# Designing a minibinder against 6-carboxy-5,6,7,8-tetrahydropterin synthase

How can a small protein grip a surface that mixes oily side chains with charged ones? Burying hydrocarbon is favorable, but burying a polar group costs it its water, so it needs a partner in return. That is the problem posed by the helices and loops of this site on bacterial 6-carboxy-5,6,7,8-tetrahydropterin synthase.

Target: MFELMVETSFSAAHRLKVGNKKCENLHGHNWKVQLFLSANELNKAGIVLDFKEAKRRLKKVAEPLDHSYLNELPFFKKIGPTSENIAGYLYQKLKVLFAKNKKIKINKVTVWESEGSTASYFS

Starting binder, 88 residues: QSLEEKLQELLEKYMEEIGKVLKDAPFFSDIVFDEDEEGKELVYAFMYASEKKAIFASLDIKSKSLSDEELLEIFEKHLESIVEKVEQ

A model of the two together, with the target as the first chain:
């Protein structure tokens, strides 16, 4: 079994309500997103998938979040844009985007809110 | 009627039910089905957010041995579980 990781980043702001007024302030972050893929087989070139192609798809899914106020995006208007919910959102979008690659599985999506602080979604 | 058409009809039935429960609030639903010499492959993803919760549900099946009827039953059970989560 082979595992690949590709990553990208986006800059966005959010507000979170955690039973306390501190979370009412607008916070900006440079979010890092890691996509983990696996496969049992290599193609004729000896790779699972071109890293540029995998990264391109990850960037495409993350693009609507970049330079945005996450709370105003349709999905996040009703639920807080926590790192956990961002990870889940990205995972679901990527799962369908990679479905045509029958030999590739999405293992998880990891979102870094800051150095040393991550949330991952996997099913 | 092909298996793919049956899967799509089943999906439409349950998405209509979910749409009524959610009063047309937006949700994400997408399906990919394929069948070849390596068997049946179904990928399905659903997500919805409310003020109380986010629902993330997915199904990923690859099998050489599942019959059409078995696949439809598994998919329908999965869709039923989504309806239950949405109604909560």
């Amino acid at each position: 079994m082979f595992e690949l990781m590709v990553e990208t980043s986006f800059s966005a702001a959010h507000r979170l309500k955690v039973g306390n007024k501190k979370c009412e302030n607008l916070h900006g972050h440079n979010w890092k997103v890691q996509l983990f893929l696996s496969a049992n087989e290599l193609n004729k070139a000896g790779i699972v998938l071109d890293f540029k192609e995998a990264k391109r798809r990850l960037k495409k899914v993350a693009e609507p979040l970049d330079h945005s106020y996450l709370n105003e995006l349709p999905f996040f208007k009703k639920i807080g844009p926590t790192s956990e919910n961002i990870a889940g959102y990205l995972y679901q979008k990527l799962k369908v985007l990679f479905a045509k690659n029958k030999k590739i599985k999405i293992n998880k999506v990891t979102v870094w809110e800051s150095e040393g602080s991550t949330a991952s979604y996997f099913s | 009627q092909s298996l793919e058409e049956k899967l799509q009809e089943l999906l439409e039935k349950y998405m209509e039910e979910i749409g009524k429960v959610l009063k047309d609030a937006p949700f994400f639903s997408d399906i990919v089905f394929d069948e070849d010499e390596e068997g049946k492959e179904l990928v399905y993803a659903f997500m919805y957010a409310s003020e109380k919760k986010a629902i993330f549900a997915s199904l990923d099946i690859k099998s050489k041995s599942l019959s059409d009827e078995e696949l439809l039953e598994i998919f329908e059970k999965h869709l039923e579980s989504i309806v239950e989560k949405v109604e909560q």

All structures and shifts in binding here come from computation, and no experiment has checked them. Each round mutates the running best, initially the starting binder, which has no reliable modelled placement on the target.

## Round 1: F56→W

Would you call F56→W a gain or a loss for binding?

Prediction: Seemingly a loss. Tryptophan puts a larger ring on the binder's third strand, but neither version docks convincingly, so contacts cannot explain the result.

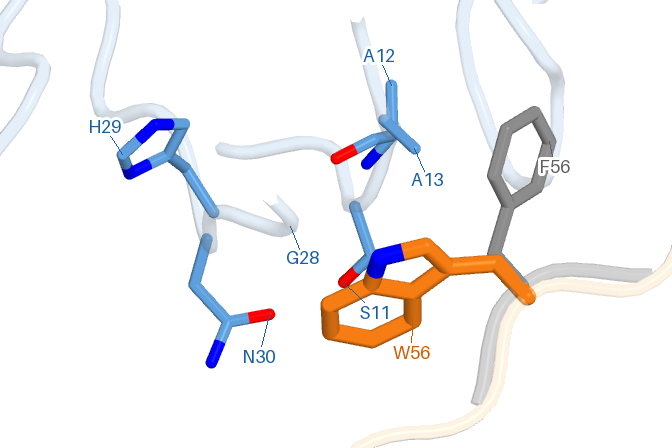
F56→W near target A13, H29 and N30, with the old binder laid onto the new pose, the old side chain gray, the new orange and target residues blue. Dashes in these pictures mark polar contacts in a single prediction; the text goes by what most predictions agree on, which may be fewer bonds.

## Round 2: E38→R

In which direction does E38→R shift affinity?

Prediction: Downward; affinity likely drops. A binder loop residue turns from negative to positive, and the placement stays uncertain.

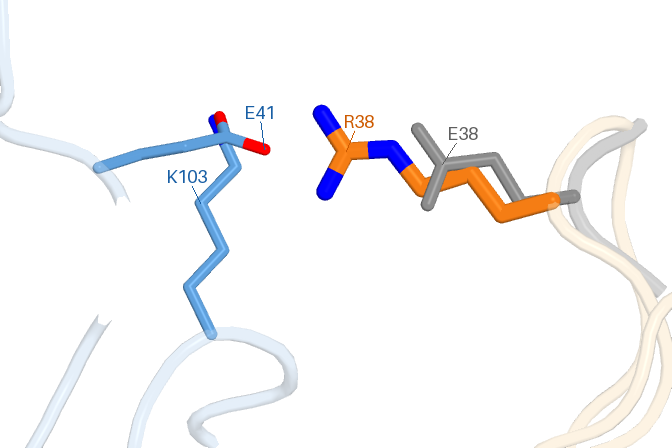
E38→R with target E41 and K103.

## Round 3: E51→K

True or false: E51→K binds less tightly than the running best.

Prediction: True, it is expected to bind less tightly. Reversing a charge in another binder loop again yields no dependable pose.

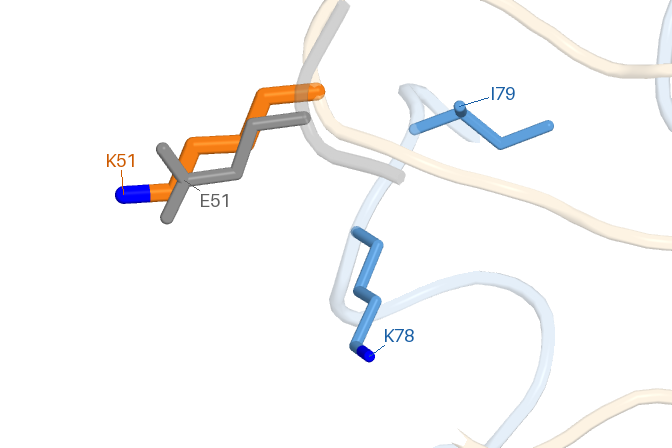
E51→K with target K78 and I79.

## Round 4: E51→G

Does E51→G help or hurt binding, in your view?

Prediction: It seems to hurt. Glycine removes the side chain and loosens the loop. Both replacements suggest the glutamate is useful, though there are no trustworthy contacts to say why.

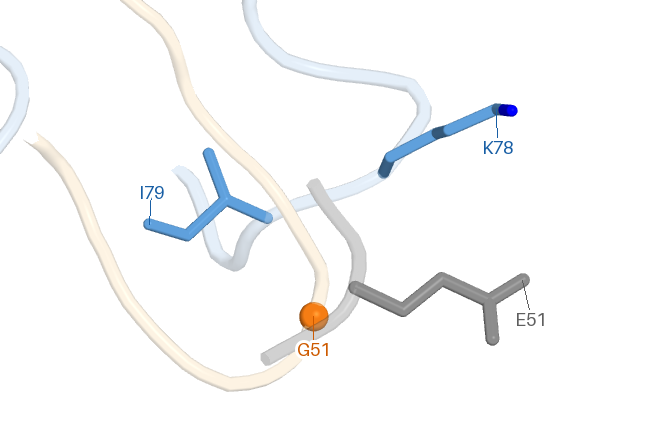
E51→G with target K78 and I79.

## Round 5: E41→S

Which way does E41→S move affinity?

Prediction: Sharply upward; affinity likely rises a great deal. A credible pose appears, with S41 on the binder's second strand resting against target K102. Perhaps a small, neutral side chain lets the sheet approach where glutamate did not. This becomes the running best.

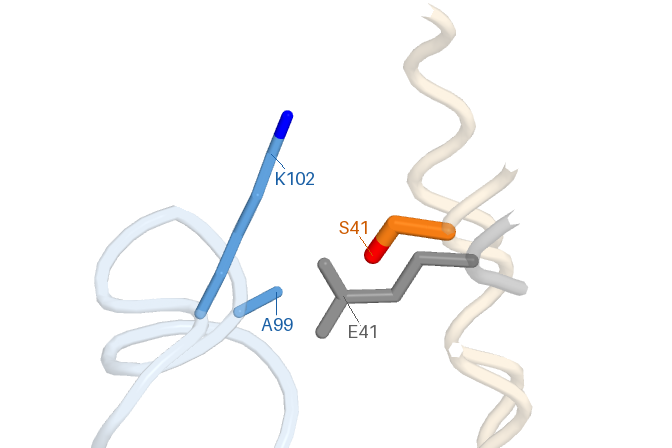
E41→S with target A99 and K102.

## Round 6: F46→Y + D60→H

True or false: F46→Y + D60→H weakens binding.

Prediction: True, modelled binding is far weaker. Previously, the backbone of binder F46 hydrogen-bonded to target Q92, and binder D60 formed a salt bridge with target K95. Now the binder sits differently: Y46 has no lasting contact, and H60 hydrogen-bonds to target S11 and H67. Losing the charge pair may matter, but either mutation could be responsible.

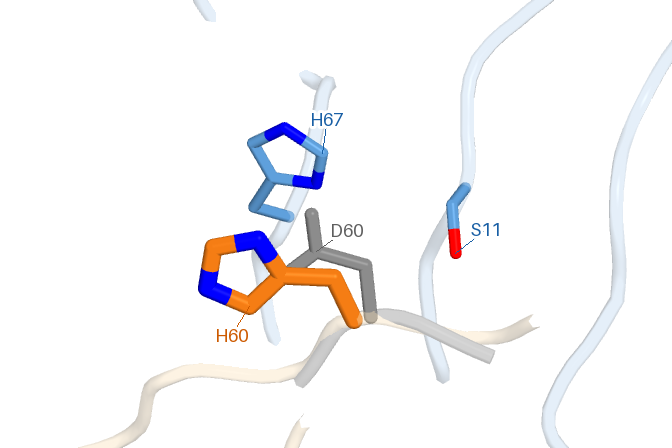
D60→H with target S11 and H67, the old binder laid onto the new pose.

## Round 7: S58→D

Is S58→D a gain or a loss?

Prediction: Seemingly a gain. Serine, on the binder's third strand, simply lay against target K95. Aspartate keeps that contact, adds a salt bridge to it, and hydrogen-bonds to target Q92 and S123. These bonds apparently outweigh the lost backbone hydrogen bonds from binder F46 and A57 to target Q92. The running best takes on D58.

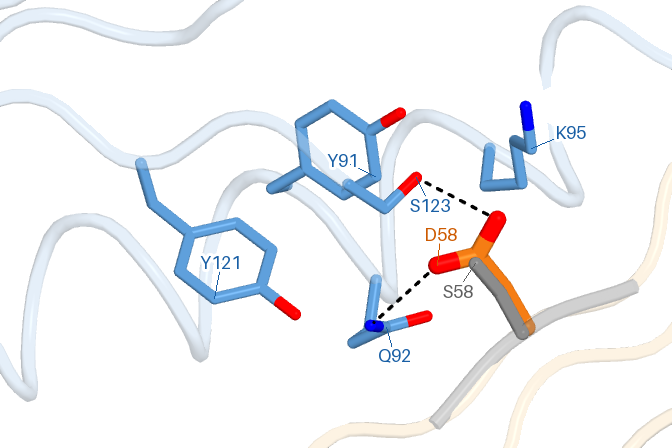
S58→D with target Q92, K95 and S123.

## Round 8: A45→N + A49→M

Predict how A45→N + A49→M shifts affinity.

Prediction: Steeply downward; affinity likely falls a long way. On the binder's second strand, A45 fitted against target Q92, and A49 against target F75 and I79. With both enlarged, no reliable pose survives. Crowding is plausible, at either position or both.

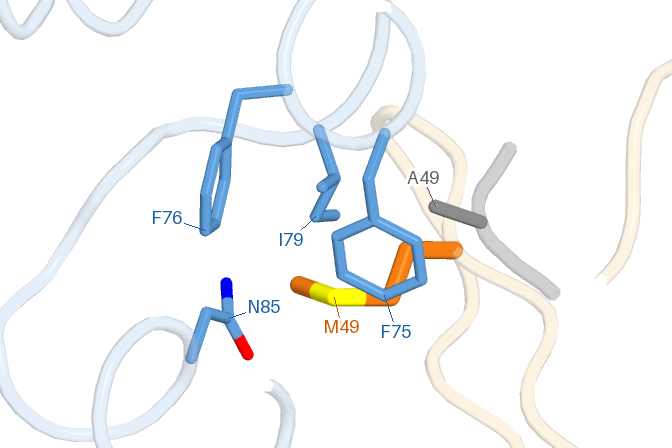
A49→M with target F75 and I79, the variant laid onto the earlier design's pose.

## Round 9: S41→D + D60→Q

True or false: S41→D + D60→Q loosens the running best's hold.

Prediction: True, the expected hold is much looser. The docking becomes uncertain. Binder position 41, which touched target K102, is acidic again, while neutral Q60 cannot keep the salt bridge to target K95. Both are reasonable suspects, and this round cannot separate them.

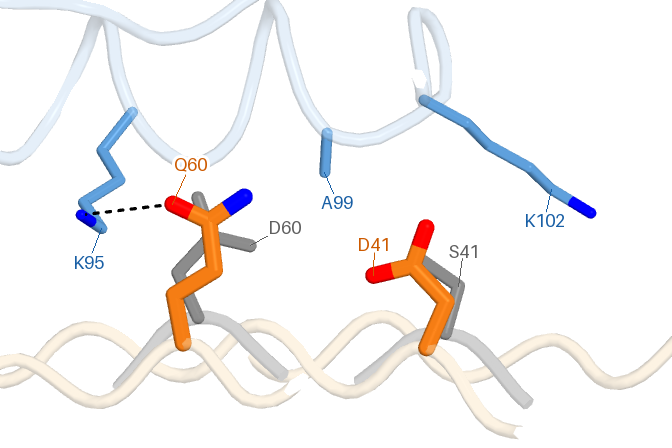
S41→D + D60→Q with target K95, A99 and K102.

## Round 10: S50→Q + K53→P

Would you count S50→Q + K53→P as a gain or a loss?

Prediction: Seemingly a loss. In this binder loop, Q50 grazes target K78 and I79 as serine did, while P53 gives up lysine's faint touch on I79. Binder F46 and A57 regain their backbone bonds to target Q92, but D58 loses its bond there, and binder E51 leaves target K78. Proline's rigidity might be reshaping the loop.

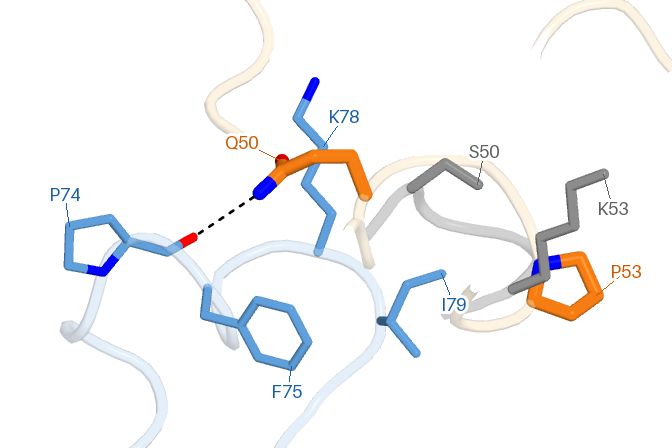
S50→Q + K53→P with target K78 and I79.

## Round 11: A25→D + D30→E

In which direction does A25→D + D30→E take affinity?

Prediction: Upward; affinity likely rises. Binder loop residue A25 made no consistent contact, whereas D25 forms a salt bridge with target K78. On the first strand, E30 leans on target V96 as aspartate did. The new charge pair is an appealing explanation, but neither mutation is tested alone. Both join the running best.

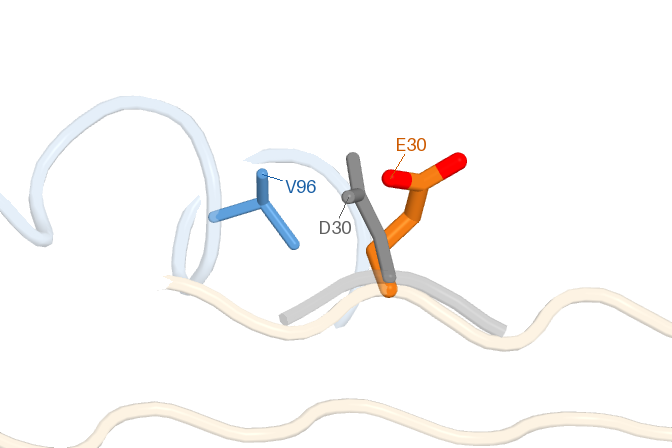
D30→E with target V96.

## Round 12: M47→A

True or false: M47→A binds less tightly than the running best.

Prediction: False; computed binding is roughly equal. Methionine, on the binder's second strand, spans target F75, Y89, Q92 and K93, while alanine reaches only F75. Neighbors may compensate, since binder F28 now meets target Q92 and binder F56 meets target Y89. The running best keeps M47.

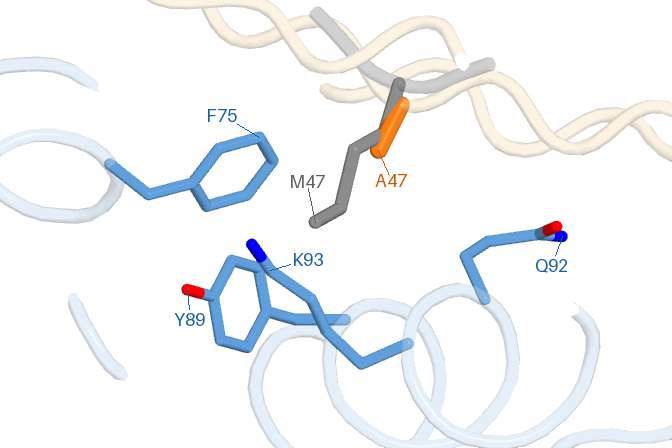
M47→A with target F75, Y89, Q92 and K93.

## Round 13: F56→L

Do you see F56→L as a gain or a loss?

Prediction: Seemingly a loss. The binder's phenylalanine covers target F75, N85, G88, Q92 and Y121. Leucine no longer reaches F75 or N85, suggesting that an oily side chain needs the ring's breadth here. Binder F27 picks up target P74, F75 and Y89, but the bridge from binder D25 to target K78 breaks.

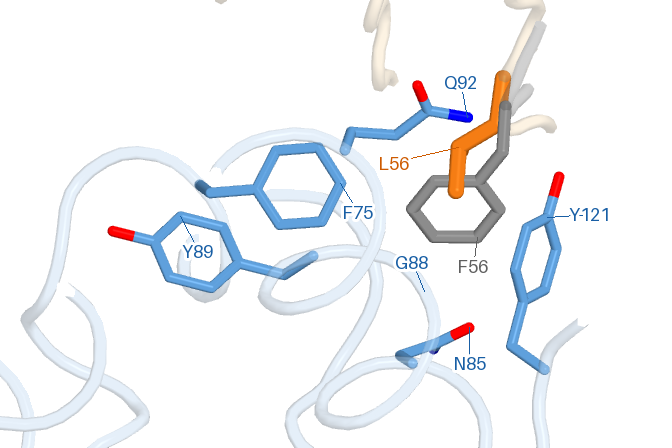
F56→L with target F75, N85, G88, Q92 and Y121.

## Round 14: E30→P

Which way does E30→P shift affinity?

Prediction: Far downward; affinity likely drops sharply. Proline still touches target V96, but it lacks the backbone NH used in strand pairing and may distort the binder's first strand. Consistent with that, binder F28 leaves target K93 and V96. Binder D25 also loses its bridge to target K78, although neighboring D24 now touches that lysine.

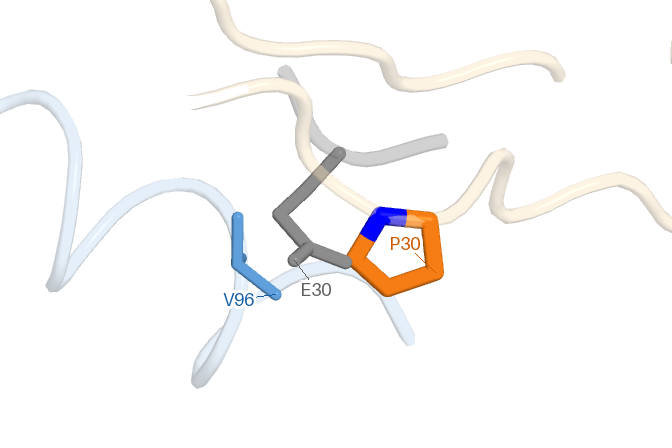
E30→P with target V96.

## Round 15: F28→E + M47→A

True or false: F28→E + M47→A gives weaker binding.

Prediction: True, binding is expected to weaken. Binder F28, on the first strand, lay across target K93 and V96. Glutamate instead forms a salt bridge with K93 and hydrogen-bonds to target Y89, while A47 again keeps only target F75. Since M47→A alone was neutral, suspicion falls on F28→E, at least in this pairing: polar bonds apparently fail to replace the ring's packing.

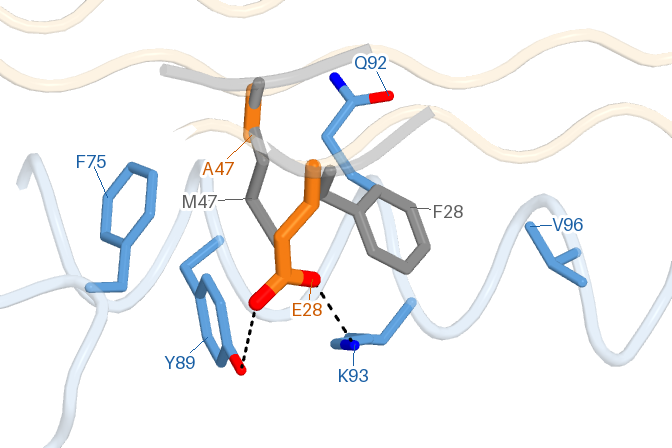
F28→E + M47→A with target F75, Y89, K93 and V96.

## Round 16: S50→T + K62→S

Is S50→T + K62→S a gain or a loss, in your view?

Prediction: Seemingly neither; a wash. Binder T50 skims target K78 and I79 much as serine did. On the third strand, S62 only brushes target K102, where lysine rested against it, and binder F28 gains target Q92. Both mutated positions appear peripheral, and the running best stands.

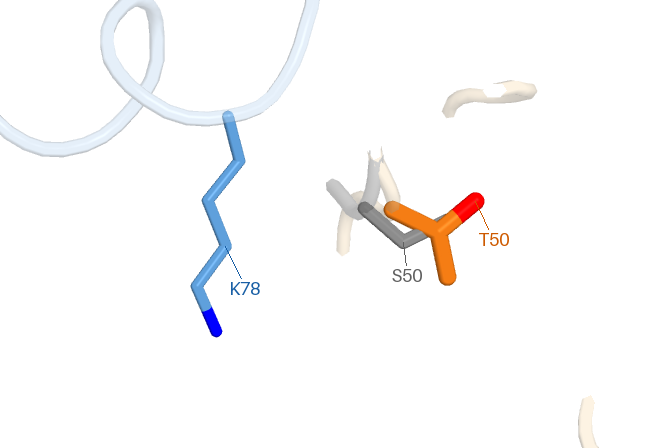
S50→T with target K78.

## Round 17: E30→I

Predict the direction in which E30→I moves affinity.

Prediction: Downward; affinity likely drops. Isoleucine seems a natural partner for target V96, yet glutamate already touches it, and binder A45 now loses contact with target Q92. The contacts offer little further explanation.

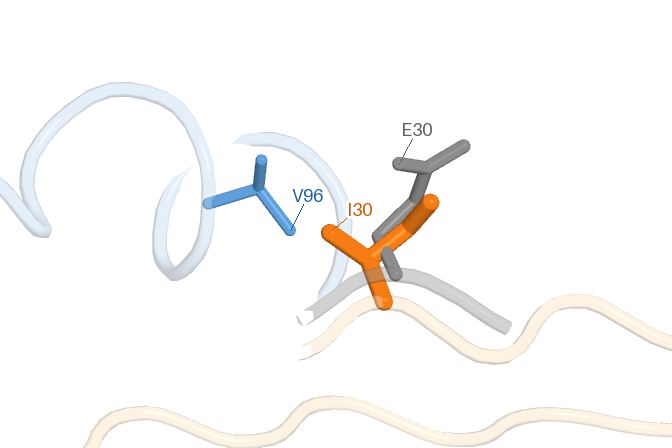
E30→I with target V96.

## Round 18: F56→I

True or false: F56→I holds the target less tightly than the running best.

Prediction: True, far less tightly in the model. Isoleucine retains target Q92 and Y121 but loses F75, N85 and G88, and binder M47 leaves target K93. Binder D34, E38 and S41 gain contacts with target K100, K103 and A99, respectively, apparently without making up the difference. Branching close to the backbone, isoleucine probably fills the ring's space even less well than leucine.

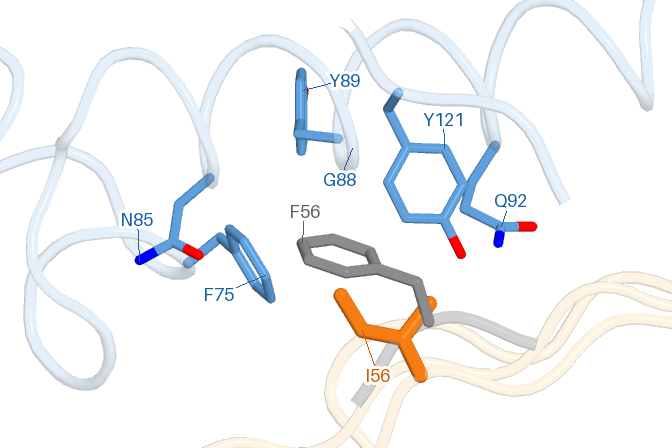
F56→I with target F75, N85, G88, Q92 and Y121.

## What this target wants

The best design overall comes from round 11 and carries E41→S + S58→D + A25→D + D30→E. It has a confidently modelled interface and is predicted to bind far better than the start.

Final binder: QSLEEKLQELLEKYMEEIGKVLKDDPFFSEIVFDEDEEGKSLVYAFMYASEKKAIFADLDIKSKSLSDEELLEIFEKHLESIVEKVEQ

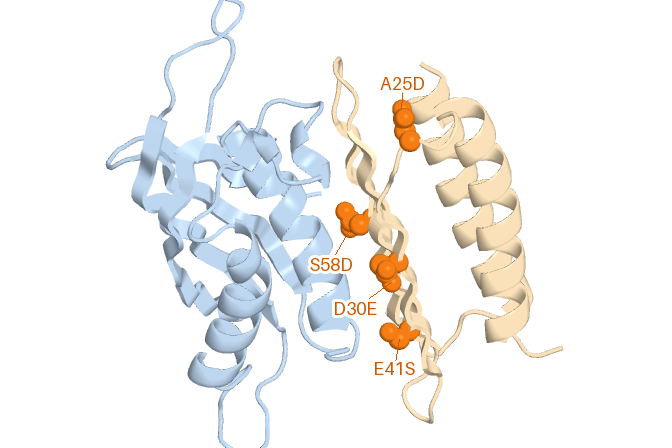
The final complex, with the target pale blue, the binder pale orange and the side chains that differ from the start as orange spheres.

The predictions favor a binder sheet with an oily center. They prefer phenylalanine at binder 56, between target F75 and Y121, and at binder 28, over target K93 and V96. Binder 45 and 49 do well as alanines, while 47 accepts methionine or alanine.

Around that center, they favor acids facing the target's lysines: binder D58 and D60 at K95, and D25 at K78. Binder D34 and D36 also pair with target K102, though neither is varied here. Charge is not preferred everywhere, as binder 41 does best with small, neutral serine.

The computed results argue against aliphatic replacements at binder 56, proline or isoleucine in place of E30, enlarging both alanines together, and trading the ring at 28 for a salt bridge.